# A helical minibinder against a GntR family regulator

Let us begin with a tyrosine. It sits on a helix near the start of our target, a bacterial GntR family transcriptional regulator, and it offers a partner both an aromatic ring to pack against and a hydroxyl for hydrogen bonding.

Here is the target: MTLSPTSPIPLYDQITKQIKDAILRGDLAPGQALPSIRQLAQELGTSVITVKRAYLELEREGMILTRQGLGCFVAPVEKGHLETTRRESVLAPLRQALAEAKRLGMTMEEVRQLFAELLKEEER

And here is the starting binder, 92 residues long: SNLSEEDRRQMEEDAKEMLREHKKMEREFRHELKDLSEDFKRALRRFLDYDESDDDDDEELQELFDELSRKYDRFFIEYQRLKRRRRRRRRS

Predicted structure:
């Protein structure tokens, strides 16, 4: 995990996003234990307050659970919820790209062609 | 409009904890941390002075808290650097 202290994005938000991405990629499995707040703060060279805030945000989003006395764990997978979150993580940037194309006056056929070109590049 | 009362209360609790920890750290390196401490204190004052009766400003409250968080993070990182340097100075 890599943090950027000079970024305009607060460190707690950087931690939240990176852990969420790891869960969505499957690098952190459902039910897997997360480091304690103190352990992660020490490993990252940041404060306990920062890591606590990140874990609270993850818990509010349903990505992790706190079990009193046992620590924090990746939430159980509800197939529909995790898939919806994963889908939205990709759709949001795509909607932004489409809005830009429309602003520049591109037709839907031109957009289809651009996306087809991108897909060909990824298949190589 | 996206901030619940619980969210706002947690922000205030976090800000108070930041202040408590900042006071402890500032004492150890008062001169070395002076500028970063003043940056943190200014951000804290702006956050605490925010008038919650204005419901249109959820985004502004979040921005004030994020700035506070950034200033605290920079203060904390420099404090840790100074702590490590002090431990190494024991070697002549």
């Amino acid at each position: 995990m890599t943090l950027s202290p000079t970024s305009p994005i607060p460190l707690y938000d950087q931690i939240t996003k990176q852990i969420k991405d790891a869960i969505l990629r499957g690098d952190l499995a459902p039910g897997q234990a997360l480091p304690s707040i103190r352990q992660l703060a020490q490993e990252l060279g940041t404060s306990v307050i920062t890591v606590k805030r990140a874990y609270l945000e993850l818990e509010r989003e349903g990505m992790i659970l706190t079990r009193q006395g046992l620590g924090c764990f990746v939430a159980p997978v509800e197939k529909g919820h995790l898939e919806t979150t994963r889908r939205e993580s990709v759709l949001a940037p795509l909607r932004q790209a489409l809005a830009e194309a429309k602003r520049l006056g591109m037709t839907m056929e031109e957009v289809r062609q651009l996306f087809a070109e991108l897909l060909k590049e990824e298949e190589r | 409009s996206n901030l619940s009362e619980e969210d706002r209360r947690q922000m205030e609790e976090d800000a108070k904890e930041m202040l408590r920890e900042h006071k402890k750290m500032e004492r150890e390196f008062r001169h070395e941390l002076k500028d970063l401490s003043e940056d943190f204190k200014r951000a804290l004052r702006r956050f605490l002075d925010y008038d919650e009766s204005d419901d249109d400003d959820d985004e502004e409250l979040q921005e004030l808290f994020d700035e506070l968080s950034r200033k605290y993070d920079r203060f904390f990182i420099e404090y840790q650097r100074l702590k490590r340097r002090r431990r190494r100075r024991r070697r002549s």

Every structure and outcome you will hear about was computed, and no affinity was measured.

That tyrosine is target Y12. In the starting model, the binder's third helix surrounded it with Q62, F65, D66 and S69, then ran past target P8, P10 and L11 toward P5, T46 and S47. The binder's first helix faced target I49, K52, R53, L56 and R60. At each step, a script mutated the best design so far, which I will call the baseline.

## Step 1: M11L, F76Y, K83Q

The complex bearing M11L, F76Y and K83Q was predicted to be much tighter than the starting one. On the first helix, M11 had only grazed target R53, whereas leucine packed against it. On the third, Y76 kept the phenylalanine's packing on target T46 and S47, adding a hydroxyl that may suit this polar loop. Position 83 made no steady contact either way. We cannot divide the credit, and all three went into the new baseline.

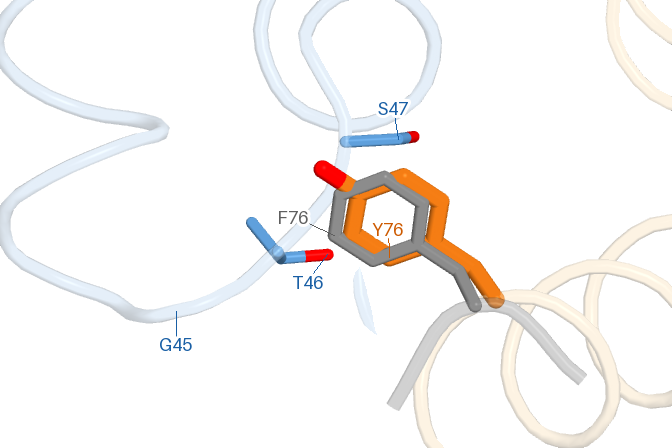
F76Y beside target G45, T46 and S47, with the old side chain gray, the new one orange and target residues blue. Dashes in these pictures mark polar contacts in a single prediction; the discussion ignores those that don't recur across predictions.

## Step 2: D14T, E17D, E78A

With D14T, E17D and E78A, predicted binding increased. Position 14 traded a salt bridge with target R53 for packing against it. The shorter D17 stayed on target I49 but gave up the salt bridge to K52, and position 78 remained off the interface. Elsewhere, binder S69 gained packing on target P10, while Q10 lost its packing on target L56 and D73 its hydrogen bond to target T50. So those salt bridges were apparently dispensable. This design became the baseline.

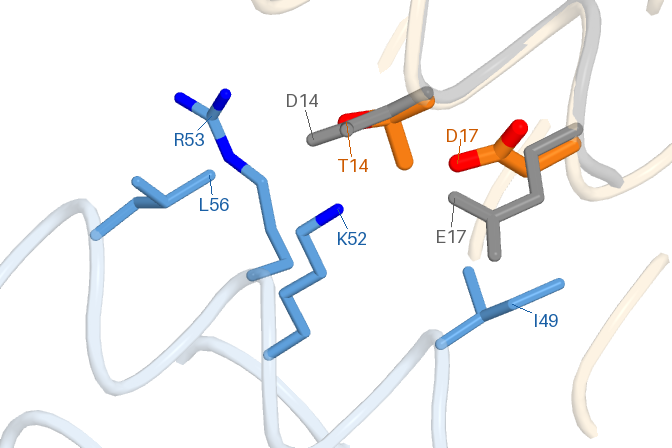
D14T and E17D with target I49, K52, R53 and L56.

## Step 3: D7F, L11A, D73N

D7F, L11A and D73N were a large loss for predicted binding, leaving no reliable pose. Binder D7 had rested on target R60, and binder L11 had by now only brushed R53. D73 had packed on the target's own L11 and hydrogen-bonded to its backbone. A charged carboxylate accepts such a bond more strongly than an amide, which may have mattered. The baseline stayed.

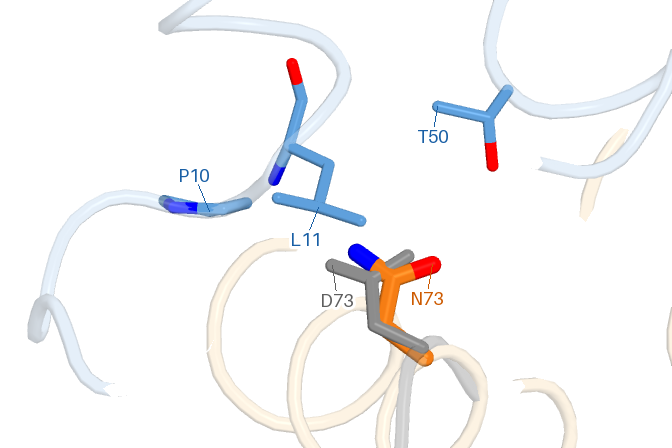
D73N, overlaid on the baseline pose, with target P10, L11 and T50.

## Step 4: L11Q, E21D, F65L

What L11Q, E21D and F65L produced was much weaker predicted binding. The model could not place the binder with confidence, so we have only the old contacts to go on. F65 had packed on target Y12 and R53, and leucine lacks its flat ring. E21, which had lain against target I49, was shortened, and binder position 11 turned polar.

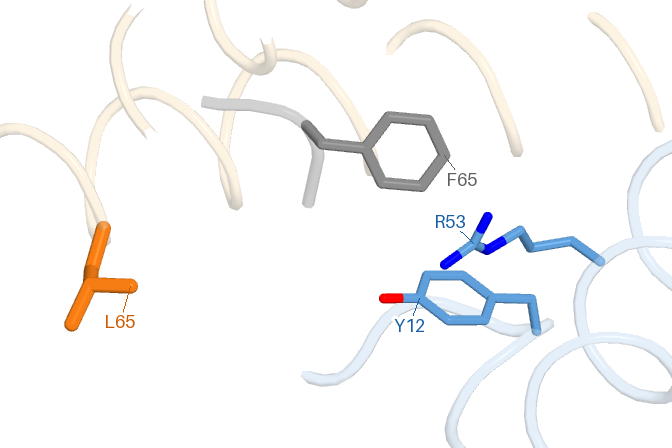
F65L, overlaid on the baseline pose, with target Y12 and R53.

## Step 5: E21K, F65V, Y76I

The complex with E21K, F65V and Y76I was likely far looser than the baseline, and its pose was uncertain. Aliphatic side chains replaced the rings that had met target Y12 and R53 and the T46–S47 loop, plausibly covering less surface. The charge beside target I49 was also reversed.

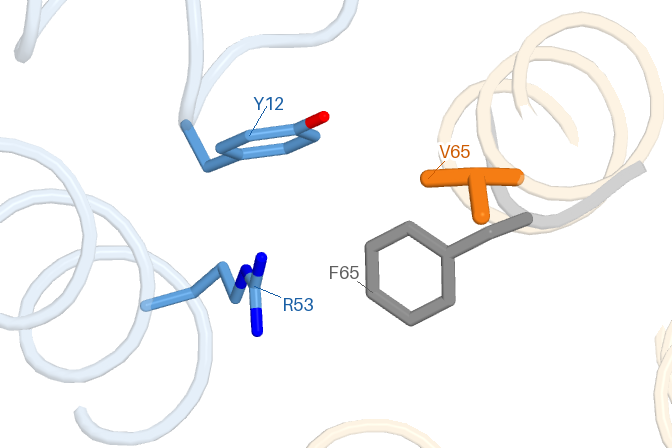
F65V, overlaid on the baseline pose, with target Y12 and R53.

## Step 6: L11E, E21W, D66F

For L11E, E21W and D66F, the computed change in binding was a steep decrease. Yet look at the contacts: E11 formed a salt bridge with target R53, W21 still packed on I49, and F66 packed on P10 and Y12. What disappeared was the hydrogen bond from binder D66 to target Y12. Perhaps that tyrosine needed its polar partner, though this mutation was never tested alone.

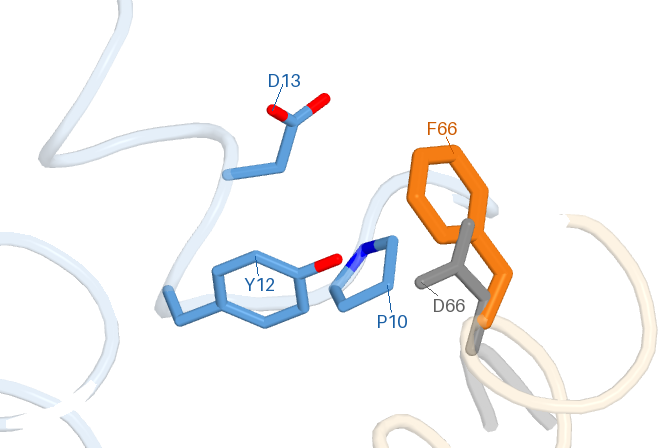
D66F with target P10, Y12 and D13.

## Step 7: F65W, Y72E, I77K

F65W, Y72E and I77K amounted to a heavy predicted loss, with no trustworthy pose. Binder Y72 had lightly touched target S47 and I49, and I77 had packed on target P5. Charges may have fitted poorly beside isoleucine and proline, and the ring facing target Y12 grew at the same time.

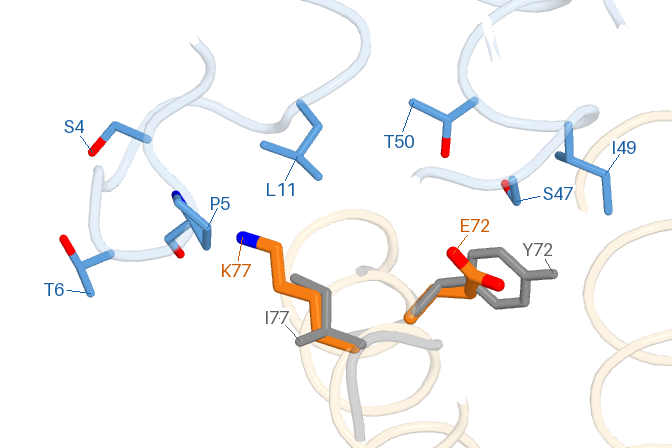
Y72E and I77K, overlaid on the baseline pose, with target residues including P5, S47 and I49.

## Step 8: D7N, D17N, D73N

D7N, D17N and D73N gave much weaker modelled binding, and no clear pose emerged. Notice that each swap nearly preserved shape while removing a negative charge. These aspartates had touched target R60, I49 and L11, respectively. Since the site carries K52, R53 and R60, overall charge may have counted, as may the backbone hydrogen bond made by D73.

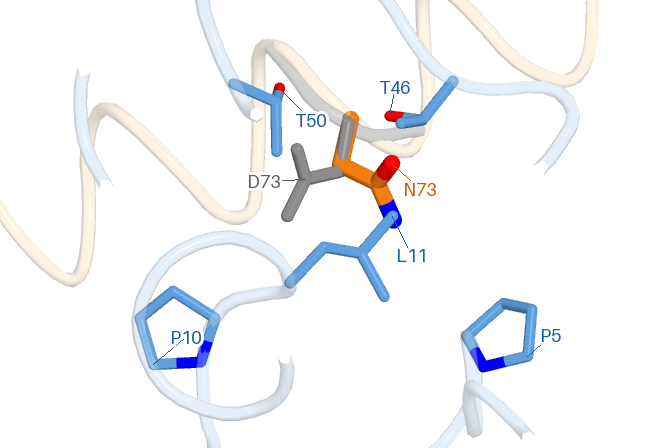
D73N, overlaid on the baseline pose, with target P5, P10, L11, T46 and T50.

## Step 9: F65Y, S69T, R70Y

With F65Y, S69T and R70Y, the complex was expected to be far looser, and the binder's placement was unreliable. S69 had nestled against target P10 and Y12, where even an extra methyl might crowd. R70 had packed on target P8 and P10 and hydrogen-bonded to the P8 backbone, a role tyrosine may not reproduce. Position 65 also brought a hydroxyl toward target Y12 and R53.

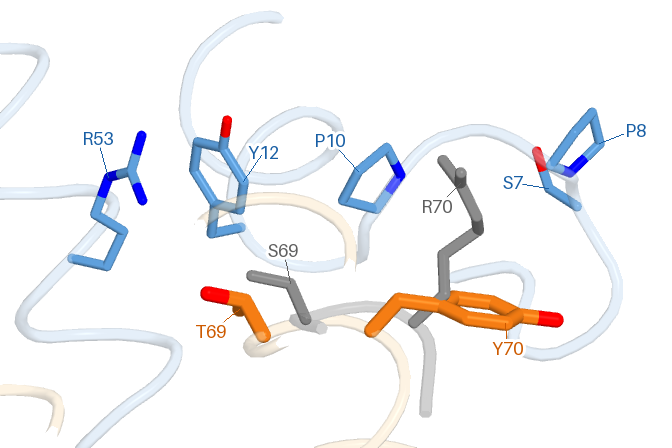
R70Y and S69T with target S7, P8, P10, Y12 and R53.

## Step 10: E21H, Q62M, R70A

Predicted binding fell sharply with E21H, Q62M and R70A. H21 kept the packing on target I49. But M62 lost the glutamine's hydrogen bond to target Y12, merely brushing Y12 and R53, and A70 let go of target P8 and hardly reached P10. Binder D73 regained its bond to target T50, which evidently did not compensate. The lost hydrogen bonds and proline packing are the likeliest explanation.

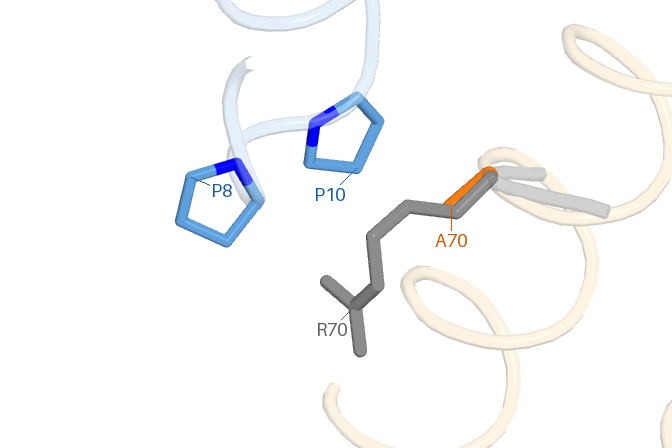
R70A with target P8 and P10.

## Step 11: D17E, F65Q, D73A

D17E, F65Q and D73A were a major loss in computed binding, and the pose could not be pinned down. Glutamate at 17 had been tolerated in earlier designs, so suspicion falls on the other two. Glutamine removed the ring against target Y12 and R53, and alanine has no side-chain acceptor for the backbone of target L11.

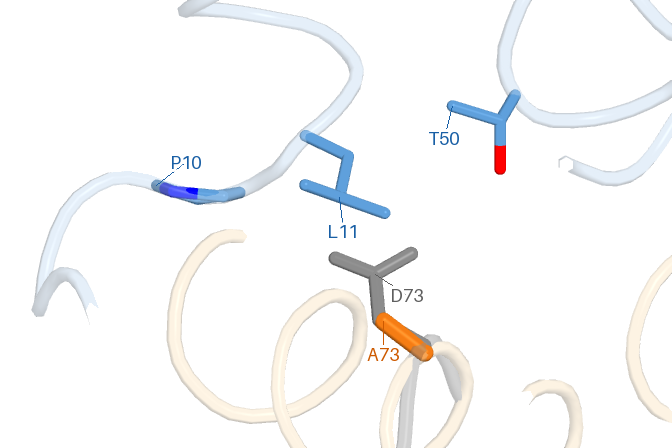
D73A, overlaid on the baseline pose, with target P10, L11 and T50.

## Step 12: Q10D, F65W, R70P

What came of Q10D, F65W and R70P was far weaker predicted binding. W65 still packed on target Y12 and R53, so a larger ring could fit. D10 kept only a glancing contact with target L56. P70 touched target P10 but lost the packing and hydrogen bond at P8, and proline may also have strained the helix. Binder S69 came off target P10, while binder L11 gained packing on R53 and D73 a bond to T50.

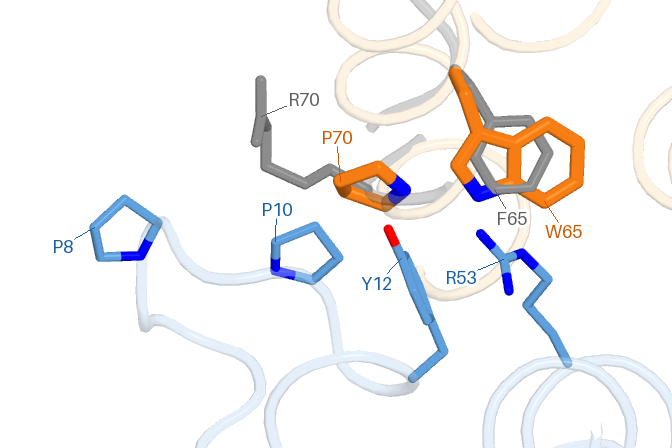
F65W and R70P with target P8, P10, Y12 and R53.

## Step 13: S69R, R70F, I77L

The complex carrying S69R, R70F and I77L was likely much looser, with no convincing pose. Arginine put a long side chain where serine had fitted against target P10 and Y12. Phenylalanine could not replace R70's hydrogen bond to target P8. Leucine was a milder change, reshaping the side chain that had met target P5.

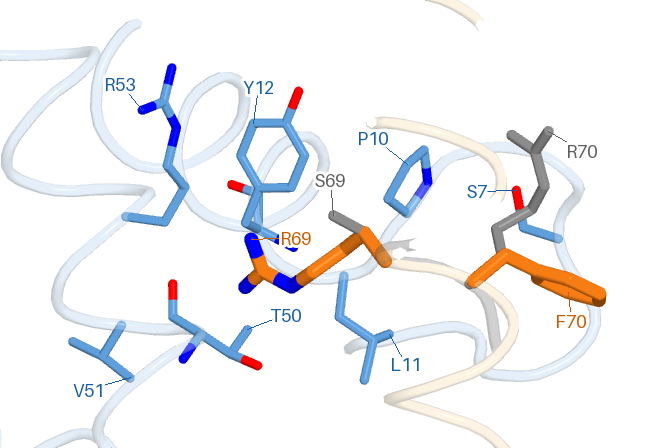
S69R and R70F, overlaid on the baseline pose, with target residues including P10, Y12 and R53.

## Step 14: D7R, E21N, D73E

For D7R, E21N and D73E, the prediction was a large decrease in binding, without a dependable pose. Arginine at 7 would have faced the like charge of target R60, and asparagine shortened the side chain beside target I49. E73 kept its charge, but its extra length may have spoiled the fit to the backbone of target L11.

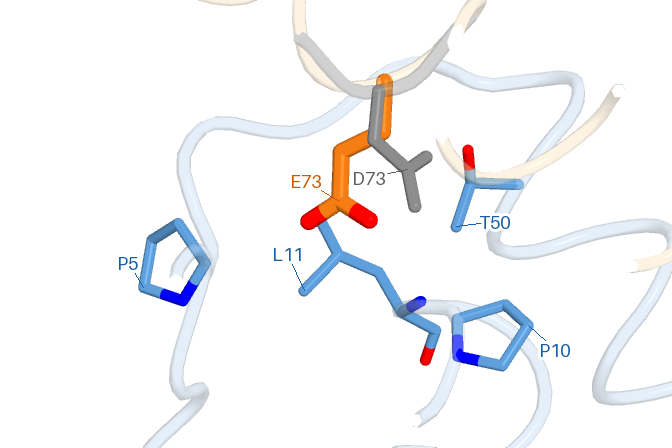
D73E, overlaid on the baseline pose, with target P5, P10, L11 and T50.

## Step 15: L36V, D54G, E60R

L36V, D54G and E60R were roughly neutral for predicted binding. These binder positions, in the second helix, a loop and the third helix, had no steady target contact before or after, which probably explains it. Binder D73 picked up its bond to target T50 and S69 lost its packing on target P10. The baseline was kept.

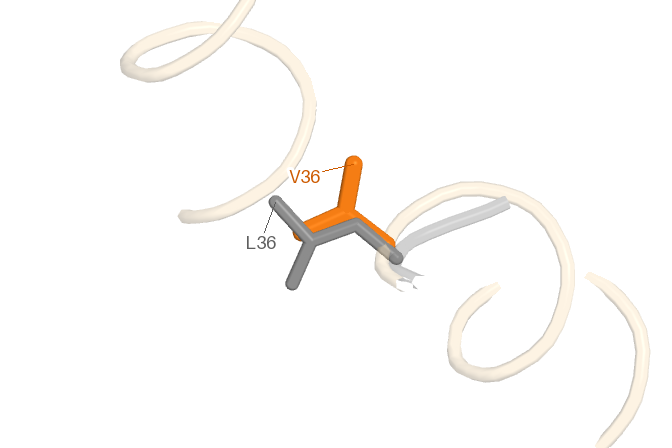
L36V, with no target residue near enough to draw.

## Step 16: Q10S, S69E, Y76S

Q10S, S69E and Y76S produced much weaker computed binding and left the pose in doubt. Q10 had only skimmed target R53 and L56. More plausibly, the cost came from putting a larger, charged residue against target P10 and Y12, or from removing the ring that had covered T46 and S47.

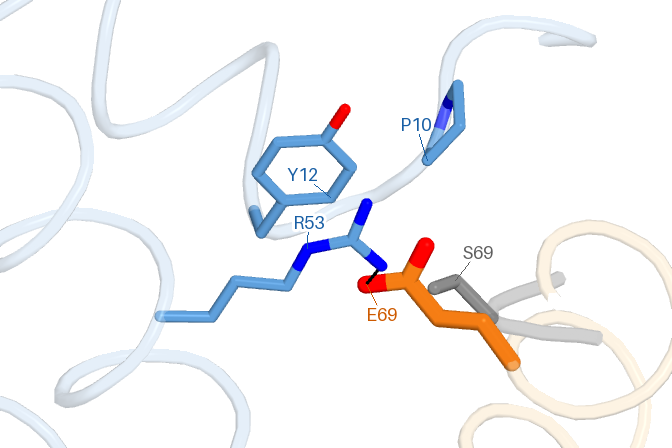
S69E with target P10, Y12 and R53.

## Step 17: E21R, Y72F, D73E

The complex with E21R, Y72F and D73E was predicted to be far looser, and no pose could be trusted. Y72F removed only a hydroxyl from a light contact with target S47 and I49. The charge reversal beside I49, or the longer acid at target L11, seems a likelier cause, but we cannot separate them.

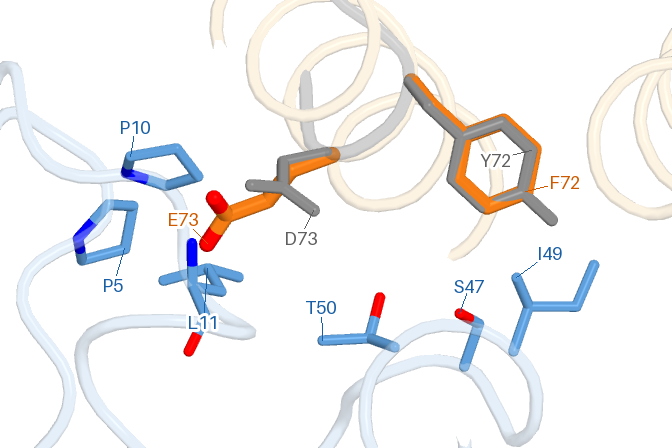
D73E and Y72F, overlaid on the baseline pose, with target P5, P10, L11, S47, I49 and T50.

## What this target wants

The best design was the one from step 2, carrying M11L, D14T, E17D, F76Y, E78A and K83Q. Its modelled interface was confident, and its predicted binding far exceeded that of the start.

Here is its sequence: SNLSEEDRRQLEETAKDMLREHKKMEREFRHELKDLSEDFKRALRRFLDYDESDDDDDEELQELFDELSRKYDRFYIAYQRLQRRRRRRRRS

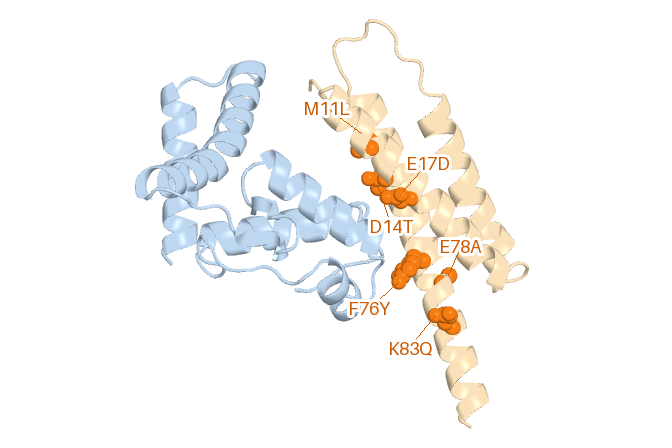
The final complex, with the target pale blue, the binder pale orange and side chains that differ from the start as orange spheres.

So what should you take home? Mutations always came in threes, so each preference is an inference. On the binder's third helix, the predictions favored surrounding target Y12 with hydrogen-bonding Q62 and D66, a phenylalanine at 65 and a small serine at 69. They favored arginine at 70 for the backbone of target P8, and aspartate at 73 for that of target L11. Farther along, they favored a ring at 76 over target T46 and S47, and a hydrophobic isoleucine at 77 against target P5.

On the first helix, the preferred design packed T14 against target R53, with binder L11 nearby, laid D17, M18 and E21 on target I49, and set D7 against target R60. Salt bridges to K52 and R53 appeared optional, though removing acids more widely fared badly.

The predictions argued against enlarging binder position 69, stripping the polar partners from target Y12, and replacing F65, R70 or D73. Even conservative swaps at 65 and 73 appeared only in designs predicted to bind far more weakly.